# Reshaping a minibinder against a fish pyrin domain

A phenylalanine set among leucines, valines and methionines marks the site on this target, a pyrin domain-containing protein from Characoidei. Charged and polar residues border this greasy, mostly helical surface.

Target sequence, possibly one domain of the protein: MNIYSDYYTALEELNAEELKRFQWHLVQGVLDGKPPMAKVKVEGVSLDETVTQLMQFYDDKVAVNVTMTALRRMNQNQLARQLDQVLISGNGPPSSPSVTCNP

Starting minibinder, 79 residues: QEEEEEGKGSKKERKKRFRLIIRIAFKILRKIQAAKGDQEVSEEIVDALLDRGYKLLASGSPNAREEAEELEREFEKLI

Co-folded model of the target and the binder:
């Protein structure tokens, strides 16, 4: 085995949460003046299918721009997303977070 | 209906490269976040990562996987 084999395996198994978040940004619309992607086209599909839909819906340059912007927003929203998960998973008063034991 | 021309193998390759770039970007962004902990990741680093990914996609190079791996190593130096 070598690092390249692990490299592709890890990339193909993107964190499901990250993939959902990426698709969410595509549906919300990441570029002003460009229509957002249809939820039914990207919700719950694999990364391969997401890329296919991106490149069918947008021109190559626009698709790259949309992708880059969505990834940047994911990076900027990482902390906020973690806080939202705590609140939602807490199912009520988050007054006793023992060890960020949220799922 | 939407099938690409057979002579348009470059469209298939662009899709593969685009997918690879997205996956690498996710991996690198996660590595940056993990290495920095709660520190903010420089937007300039993120932009450079994504701009290099765009150039990789646009280049049409037949060695996209190797170029993507070089990109990842370059950005690990910045972390």
């Amino acid at each position: 085995m070598n690092i390249y084999s692990d490299y592709y395996t890890a990339l193909e198994e993107l964190n499901a949460e990250e993939l959902k978040r990426f698709q969410w940004h595509l549906v919300q619309g990441v570029l002003d003046g460009k229509p957002p992607m249809a939820k039914v086209k990207v919700e719950g599909v694999s990364l391969d299918e997401t890329v296919t839909q991106l490149m069918q819906f947008y021109d190559d340059k626009v698709a790259v721009n949309v992708t880059m912007t969505a990834l940047r927003r994911m990076n900027q929203n990482q902390l906020a997303r973690q806080l939202d998960q705590v609140l939602i998973s807490g199912n009520g008063p988050p007054s006793s977070p023992s060890v960020t034991c949220n799922p | 209906q939407e099938e690409e021309e057979e002579g348009k193998g470059s469209k298939k390759e662009r899709k593969k490269r685009f997918r690879l770039i997205i996956r690498i970007a996710f991996k690198i962004l996660r590595k940056i976040q993990a290495a920095k902990g709660d520190q903010e990741v420089s937007e300039e680093i993120v932009d450079a990562l994504l701009d290099r990914g765009y150039k990789l996609l646009a280049s049409g190079s037949p060695n996209a996987r190797e170029e993507a791996e070089e990109l990842e190593r370059e950005f690990e130096k910045l972390i």

All structures and binding outcomes here were predicted by a model, and none was measured. In each round, a script made replacements in the template, meaning the best design so far. Replacements always refer to the binder.

## Round 1

Arg23Tyr, Arg30Met and Arg65Glu together were disfavored by the calculation. On binder helix 1, Arg23 had lain against target Leu11, Glu12 and Leu47, and Arg30 had formed a salt bridge with target Glu18. Binder Arg65, on helix 3, had no stable contact. Losing the bridge may have mattered, but the variant could not be placed reliably.

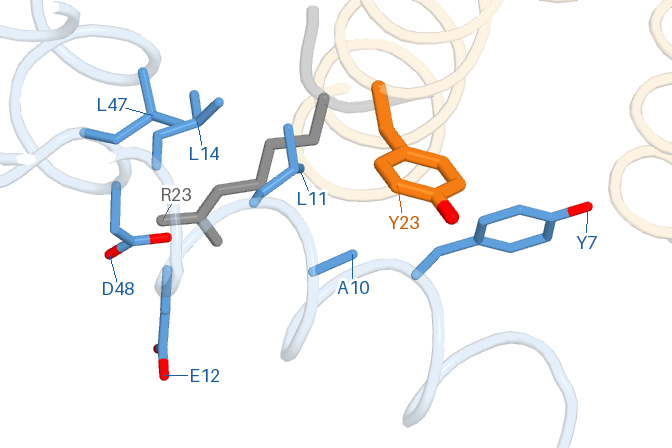
Arg23Tyr is shown near target Leu11, Glu12 and Leu47, with the old side chain gray, the new one orange and target residues blue. The close-ups each come from a single predicted structure, whose polar contacts are dashed; only those that persist from model to model count as bonds in the text.

## Round 2

Glu2Asp, Ile21Arg, Leu29Lys and Arg65Ala scored below the template. Binder Leu29 had rested on target Leu71 and Asn75, and binder Ile21 had grazed target Met68; the other two positions lacked steady contacts. No dependable pose emerged, though placing charges against hydrophobic residues was a plausible cost.

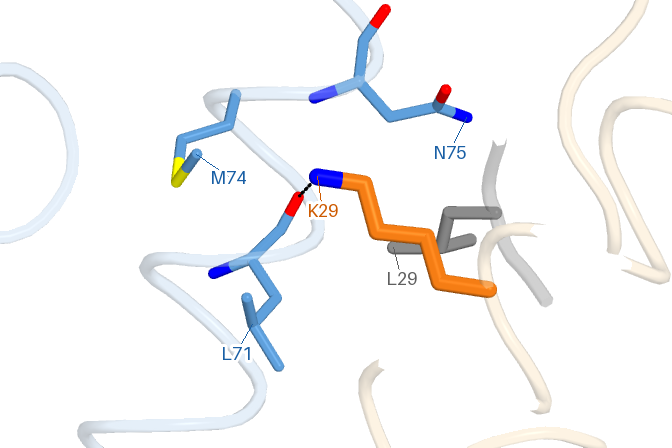
Leu29Lys is shown beside target Leu71, Met74 and Asn75.

## Round 3

With Lys15Arg, Glu43Arg and Ala68Ser, the design was less likely to bind, by the model. Binder Lys15 had leaned on target Met55, while binder Glu43 and Ala68 had skimmed target Arg72 and Tyr7, respectively. The charge reversal on helix 2 may have repelled target Arg72, but the new arrangement was uncertain.

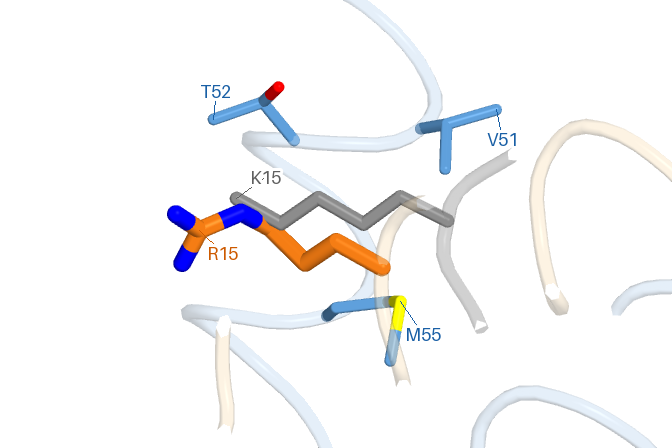
Lys15Arg is shown with target Val51, Thr52 and Met55.

## Round 4

Ile24Leu scored about level with the template and was not kept. The leucine only brushed target Leu11, where isoleucine had packed. Binder Leu50 gained contact with target Arg72 while binder Leu29 lost target Leu71, suggesting an even trade.

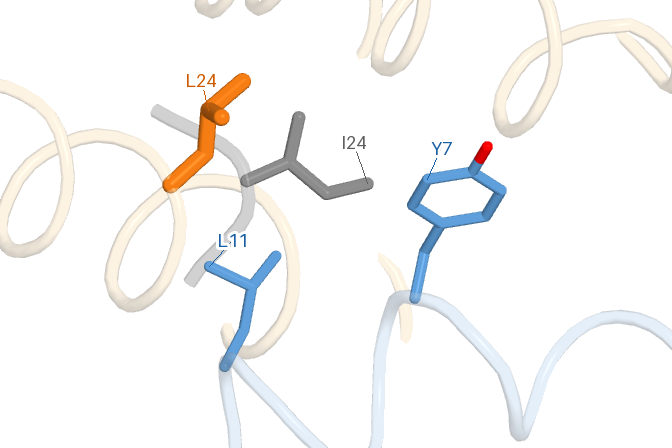
Ile24Leu appears beside target Tyr7 and Leu11.

## Round 5

The calculation disfavored the combination of Lys15Arg, Leu20Phe, Ile24Leu and Phe26Ala. All four helix 1 positions had touched the target, with Phe26 spanning target Leu14, Glu18, Phe22 and Met74. Removing that ring probably left a hollow, although the replacement was not isolated and the variant had no reliable pose.

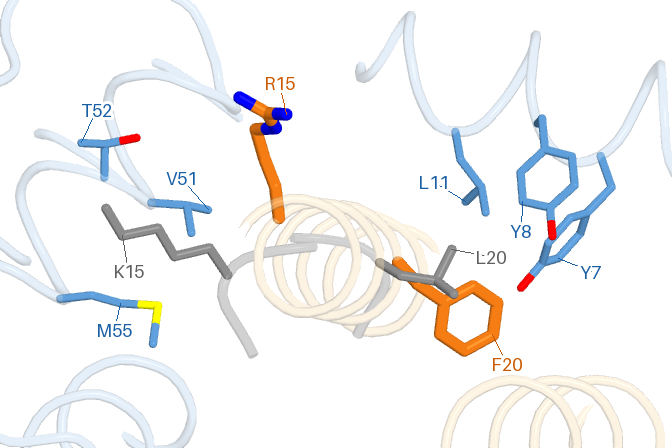
Lys15Arg and Leu20Phe are laid onto the earlier design's pose, near target Tyr8 and Met55.

## Round 6

Lys15Ile left predicted binding about unchanged, and the template stayed. Isoleucine lay against target Met55 as lysine had, suggesting that this contact needed hydrocarbon more than charge. Nearby, binder Lys11 gained a hydrogen bond to the backbone of target Met55, and binder Arg19 gained one to target Thr52.

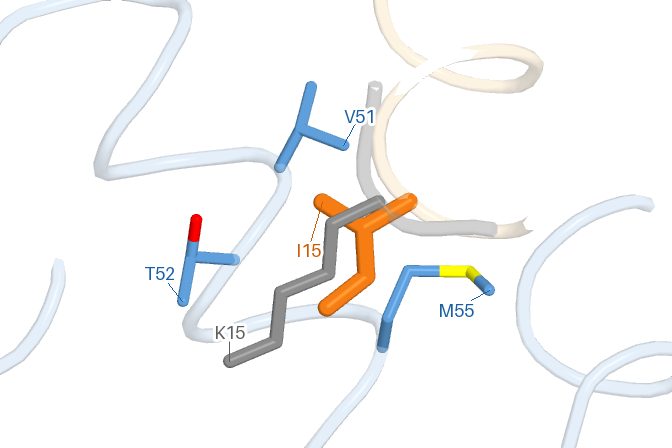
Lys15Ile is drawn with target Val51, Thr52 and Met55.

## Round 7

Ile22Glu, Lys27Asp, Glu43Asp and Arg65Ala were together expected to reduce affinity. Binder Ile22 had nestled among target Phe22, Leu47 and Thr67, and binder Lys27 had lain along target Leu11. The model could not place the variant confidently. Burying a carboxylate is costly, making Ile22Glu a reasonable suspect.

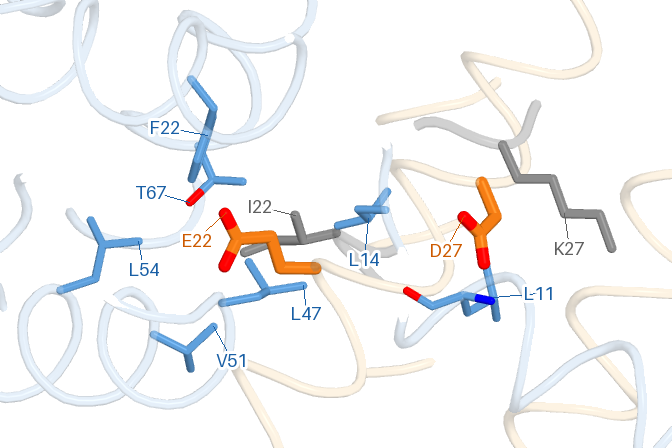
Ile22Glu and Lys27Asp are overlaid on the earlier design's pose, near target Leu11, Phe22, Leu47 and Thr67.

## Round 8

Lys15Glu, Leu20Ile and Glu69Thr scored roughly even with the template and were dropped. The original residues had met target Met55, Tyr8 and Tyr7, respectively. The variant's pose was uncertain, so contacts could not explain the apparent tolerance.

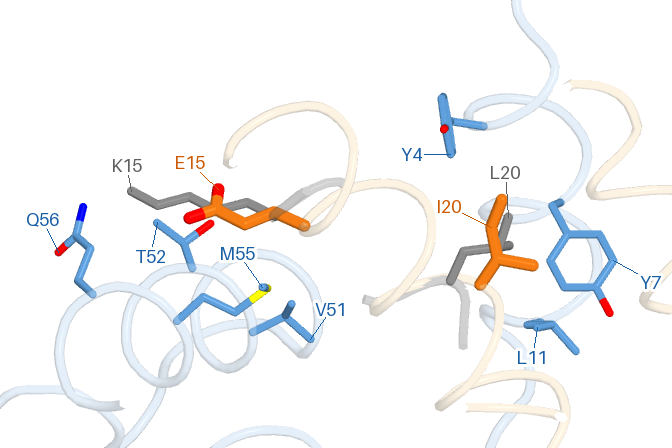
Lys15Glu and Leu20Ile appear with target Tyr7, Leu11, Thr52 and Met55.

## Round 9

Glu69Val was neither favored nor disfavored, leaving the template in place. This helix 3 position lost its contact with target Tyr7, while binder Arg30 gained a salt bridge to target Glu12. The tyrosine contact seemed either dispensable or compensated.

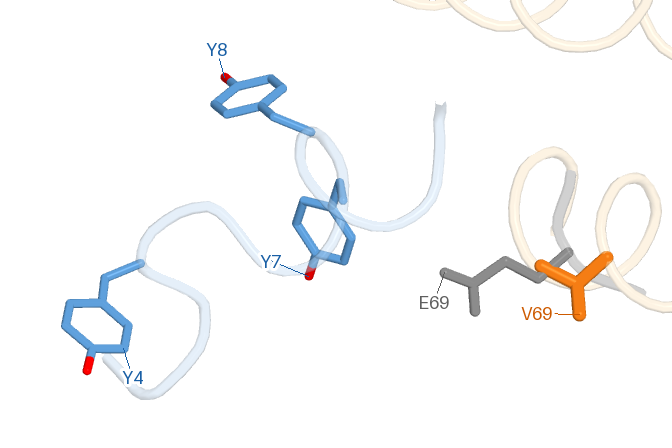
Glu69Val is shown near target Tyr4, Tyr7 and Tyr8.

## Round 10

Ile22Trp scored below the template. Isoleucine had fitted against target Phe22, Leu47 and Thr67, whereas tryptophan gave no trustworthy pose. Its fused rings were probably too large or wrongly shaped for that space, despite being hydrophobic.

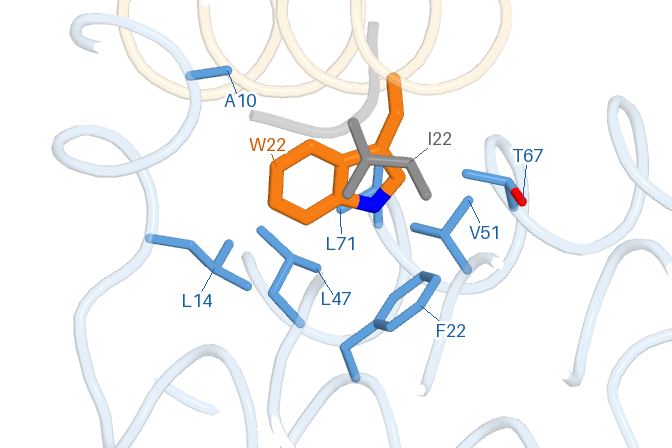
Ile22Trp is drawn among target Leu14, Phe22, Leu47 and Thr67.

## Round 11

Phe18Met, Leu50Glu, Tyr54Ile and Ala64Pro were favored by the calculation, and the variant became the template. Binder Met18 kept the ring's contacts with target Val51, Leu54, Met55, Ala63, Val64 and Thr67. On helix 2, position 50 exchanged packing against target Met68 for a hydrogen bond to target Asn65, whose amide suits a carboxylate. Binder Ile54 retained target Lys61 and added target Val64, while binder Pro64 made no lasting contact. The helix 2 contacts offered a plausible explanation, but no replacement was tested alone.

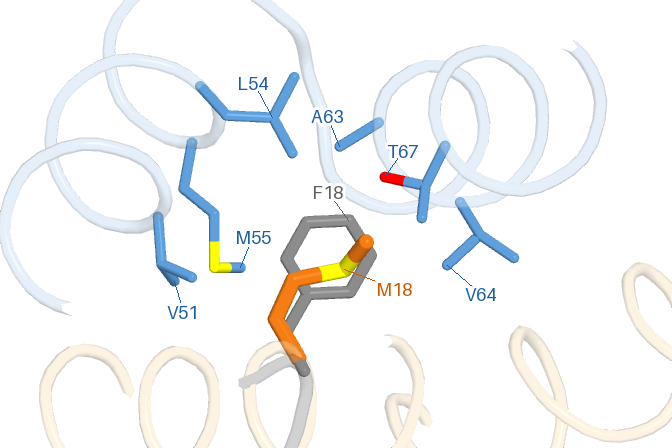
Phe18Met is shown against target Val51, Leu54, Met55, Ala63, Val64 and Thr67.

## Round 12

Lys15Arg, Met18Leu and Glu50Gln made binding less likely, by the model. Binder Lys15 and Glu50 had hydrogen-bonded to target Thr52 and Asn65, respectively, and binder Met18 had filled the patch around target Val51 and Val64. Branched leucine may have fitted less well, but the pose was unresolved. Every variant carrying Lys15Arg had scored lower, always alongside other replacements.

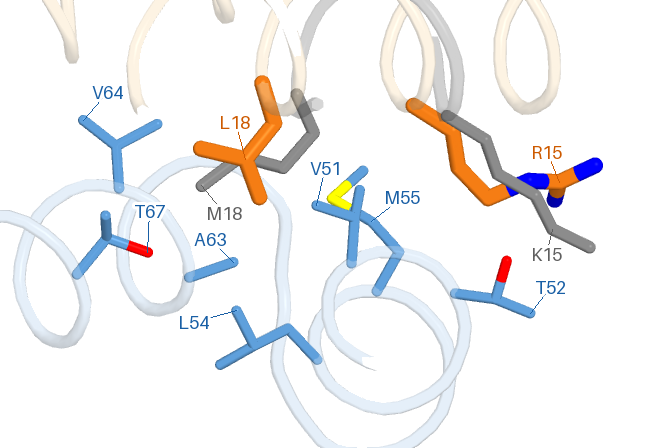
Met18Leu and Lys15Arg appear with target Val51, Thr52, Met55 and Val64.

## Round 13

Arg19Met, Arg23Leu and Glu50Asp produced no clear predicted change and were not retained. Binder Leu23 spread beyond target Leu11 to Tyr7, Ala10, Leu14 and Leu47. However, binder position 19 lost its salt bridge to target Asp48, and the shorter Asp50 lost the hydrogen bond to target Asn65. Wider packing and new polar contacts elsewhere may have offset those losses.

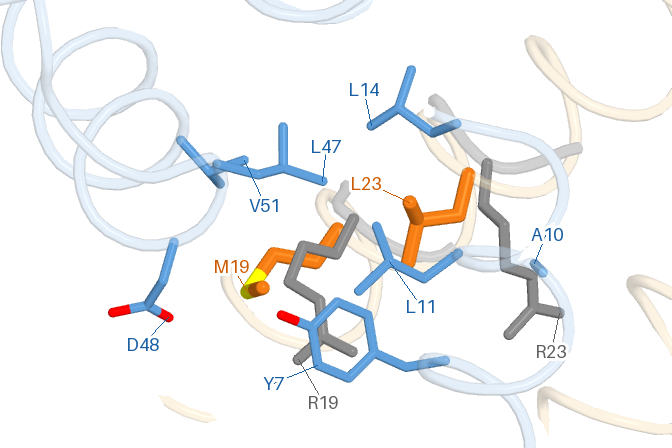
Arg19Met and Arg23Leu are drawn with target Tyr7, Leu11, Leu47 and Asp48.

## Round 14

The variant with Phe26Tyr, Leu29Lys and Gln39Trp was disfavored. Binder Phe26 had packed around target Phe22, binder Leu29 had met target Leu71 and Asn75, and binder Gln39 had lightly touched target Asn75 and Leu79. A hydroxyl and a charge may have suited this largely nonpolar surface poorly, though no firm pose was available to check.

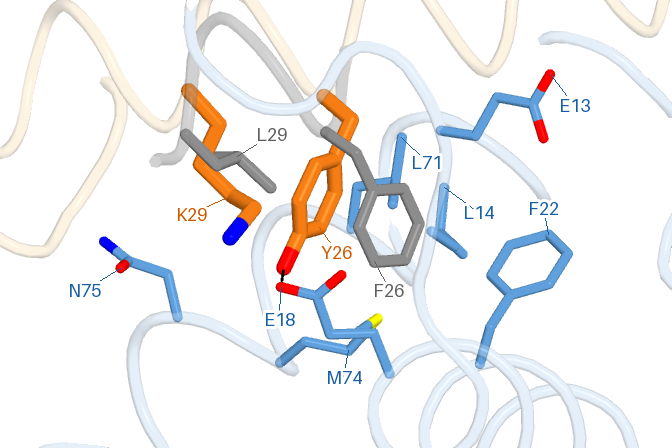
Phe26Tyr and Leu29Lys are shown near target Glu18, Phe22, Leu71 and Asn75.

## Round 15

Ile22Phe scored on a par with the template, which was kept. The ring retained target Leu14, Phe22 and Leu47 and also reached target Val51, Thr67 and Leu71, but binder positions 15, 18 and 19 each lost some packing. The pocket apparently accepted a single ring at its neighbors' expense.

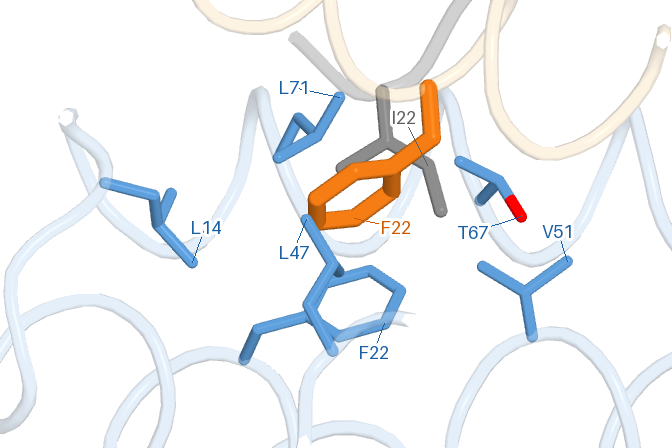
Ile22Phe appears among target Leu14, Phe22, Leu47, Val51, Thr67 and Leu71.

## Round 16

Ile21Tyr was expected to enhance affinity and was carried forward. Isoleucine had only grazed target Val64 and Met68, whereas tyrosine settled against both and against target Thr67. Binder Leu29 also reached target Met68, although some contacts elsewhere lapsed. The broad ring probably filled a gap beside helix 1, on a nonpolar surface less suited to the arginine tried in round 2.

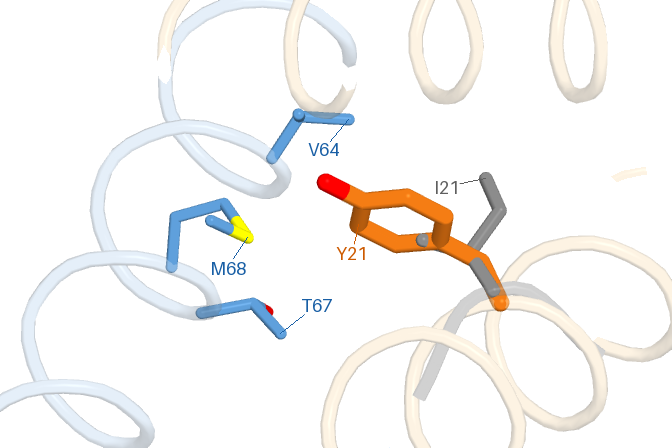
Ile21Tyr is shown with target Val64, Thr67 and Met68.

## Round 17

Lys15Ile, Leu29Ala and Val46Phe scored above the template and were adopted. On helix 2, Phe46 kept valine's contacts with target Met68 and Arg72 and added target Leu71 and Asn75. Binder Ala29 gave up leucine's packing against target Met68 and Leu71, while binder Ile15 stayed on target Met55. The pose shifted, and binder Tyr21 lost target Thr67. Shrinking position 29 may have made room for the ring, but that pairing was not tested separately.

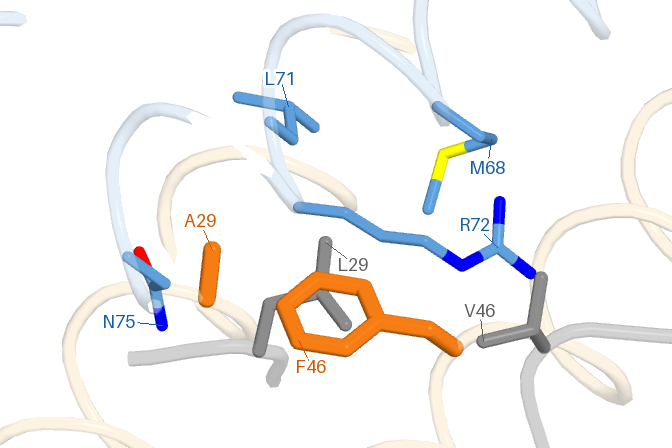
Val46Phe and Leu29Ala are drawn with target Met68, Leu71, Arg72 and Asn75.

## Round 18

With Leu20Phe, Ser42Ala and Glu72Gln, the design was more likely to bind, by the model, and became the template. None of these positions held a steady target contact before or after. Binder Phe26 and Gln39 gained target Glu18 and Leu79, respectively, while binder Ile15 and Arg30 lost some packing. The contacts did not explain the improvement.

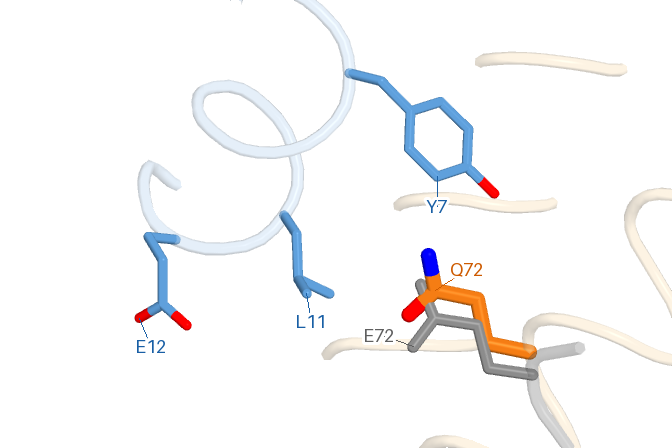
Glu72Gln is shown with target Tyr7, Leu11 and Glu12.

## The resulting design

The round 18 design was the best overall, scoring far above the start with a confidently predicted interface. It carried Lys15Ile, Phe18Met, Leu20Phe, Ile21Tyr, Leu29Ala, Ser42Ala, Val46Phe, Leu50Glu, Tyr54Ile, Ala64Pro and Glu72Gln.

Final sequence: QEEEEEGKGSKKERIKRMRFYIRIAFKIARKIQAAKGDQEVAEEIFDALEDRGIKLLASGSPNPREEAEELQREFEKLI

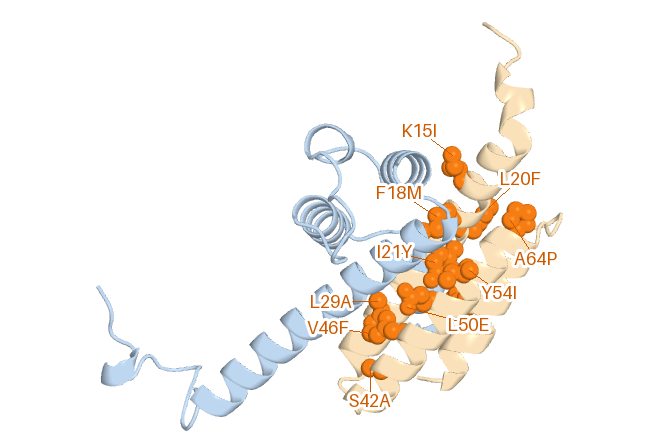
The whole final complex is shown with the target pale blue, the binder pale orange and side chains that differ from the start as orange spheres.

## What this target wants

The predictions favored a hydrophobic stripe on binder helix 1: methionine at 18 against target Val51, Met55 and Val64, isoleucine or phenylalanine at 22 against target Phe22 and Leu47, and phenylalanine at 26 against target Phe22 and Leu71. Tyrosine at binder position 21, over target Val64 and Met68, was the only replacement shown to help on its own.

On helix 2, the favored combinations placed phenylalanine at 46 over target Met68 and Leu71, accompanied by alanine at 29 on helix 1, and isoleucine at 54 on target Val64. Complementary charges lined the modelled rim. Binder Arg14, Arg23 and Arg30 paired with target Asp60, Asp48 and Glu18, respectively, while binder Glu43, Asp47 and Glu50 surrounded target Arg72, with Glu50 also hydrogen-bonding to target Asn65.

The clearest thing to avoid was tryptophan at binder position 22. On weaker evidence from combined replacements, the predictions also disfavored charges at 21, 22 or 29, alanine or tyrosine at 26, and arginine at 15 or 43.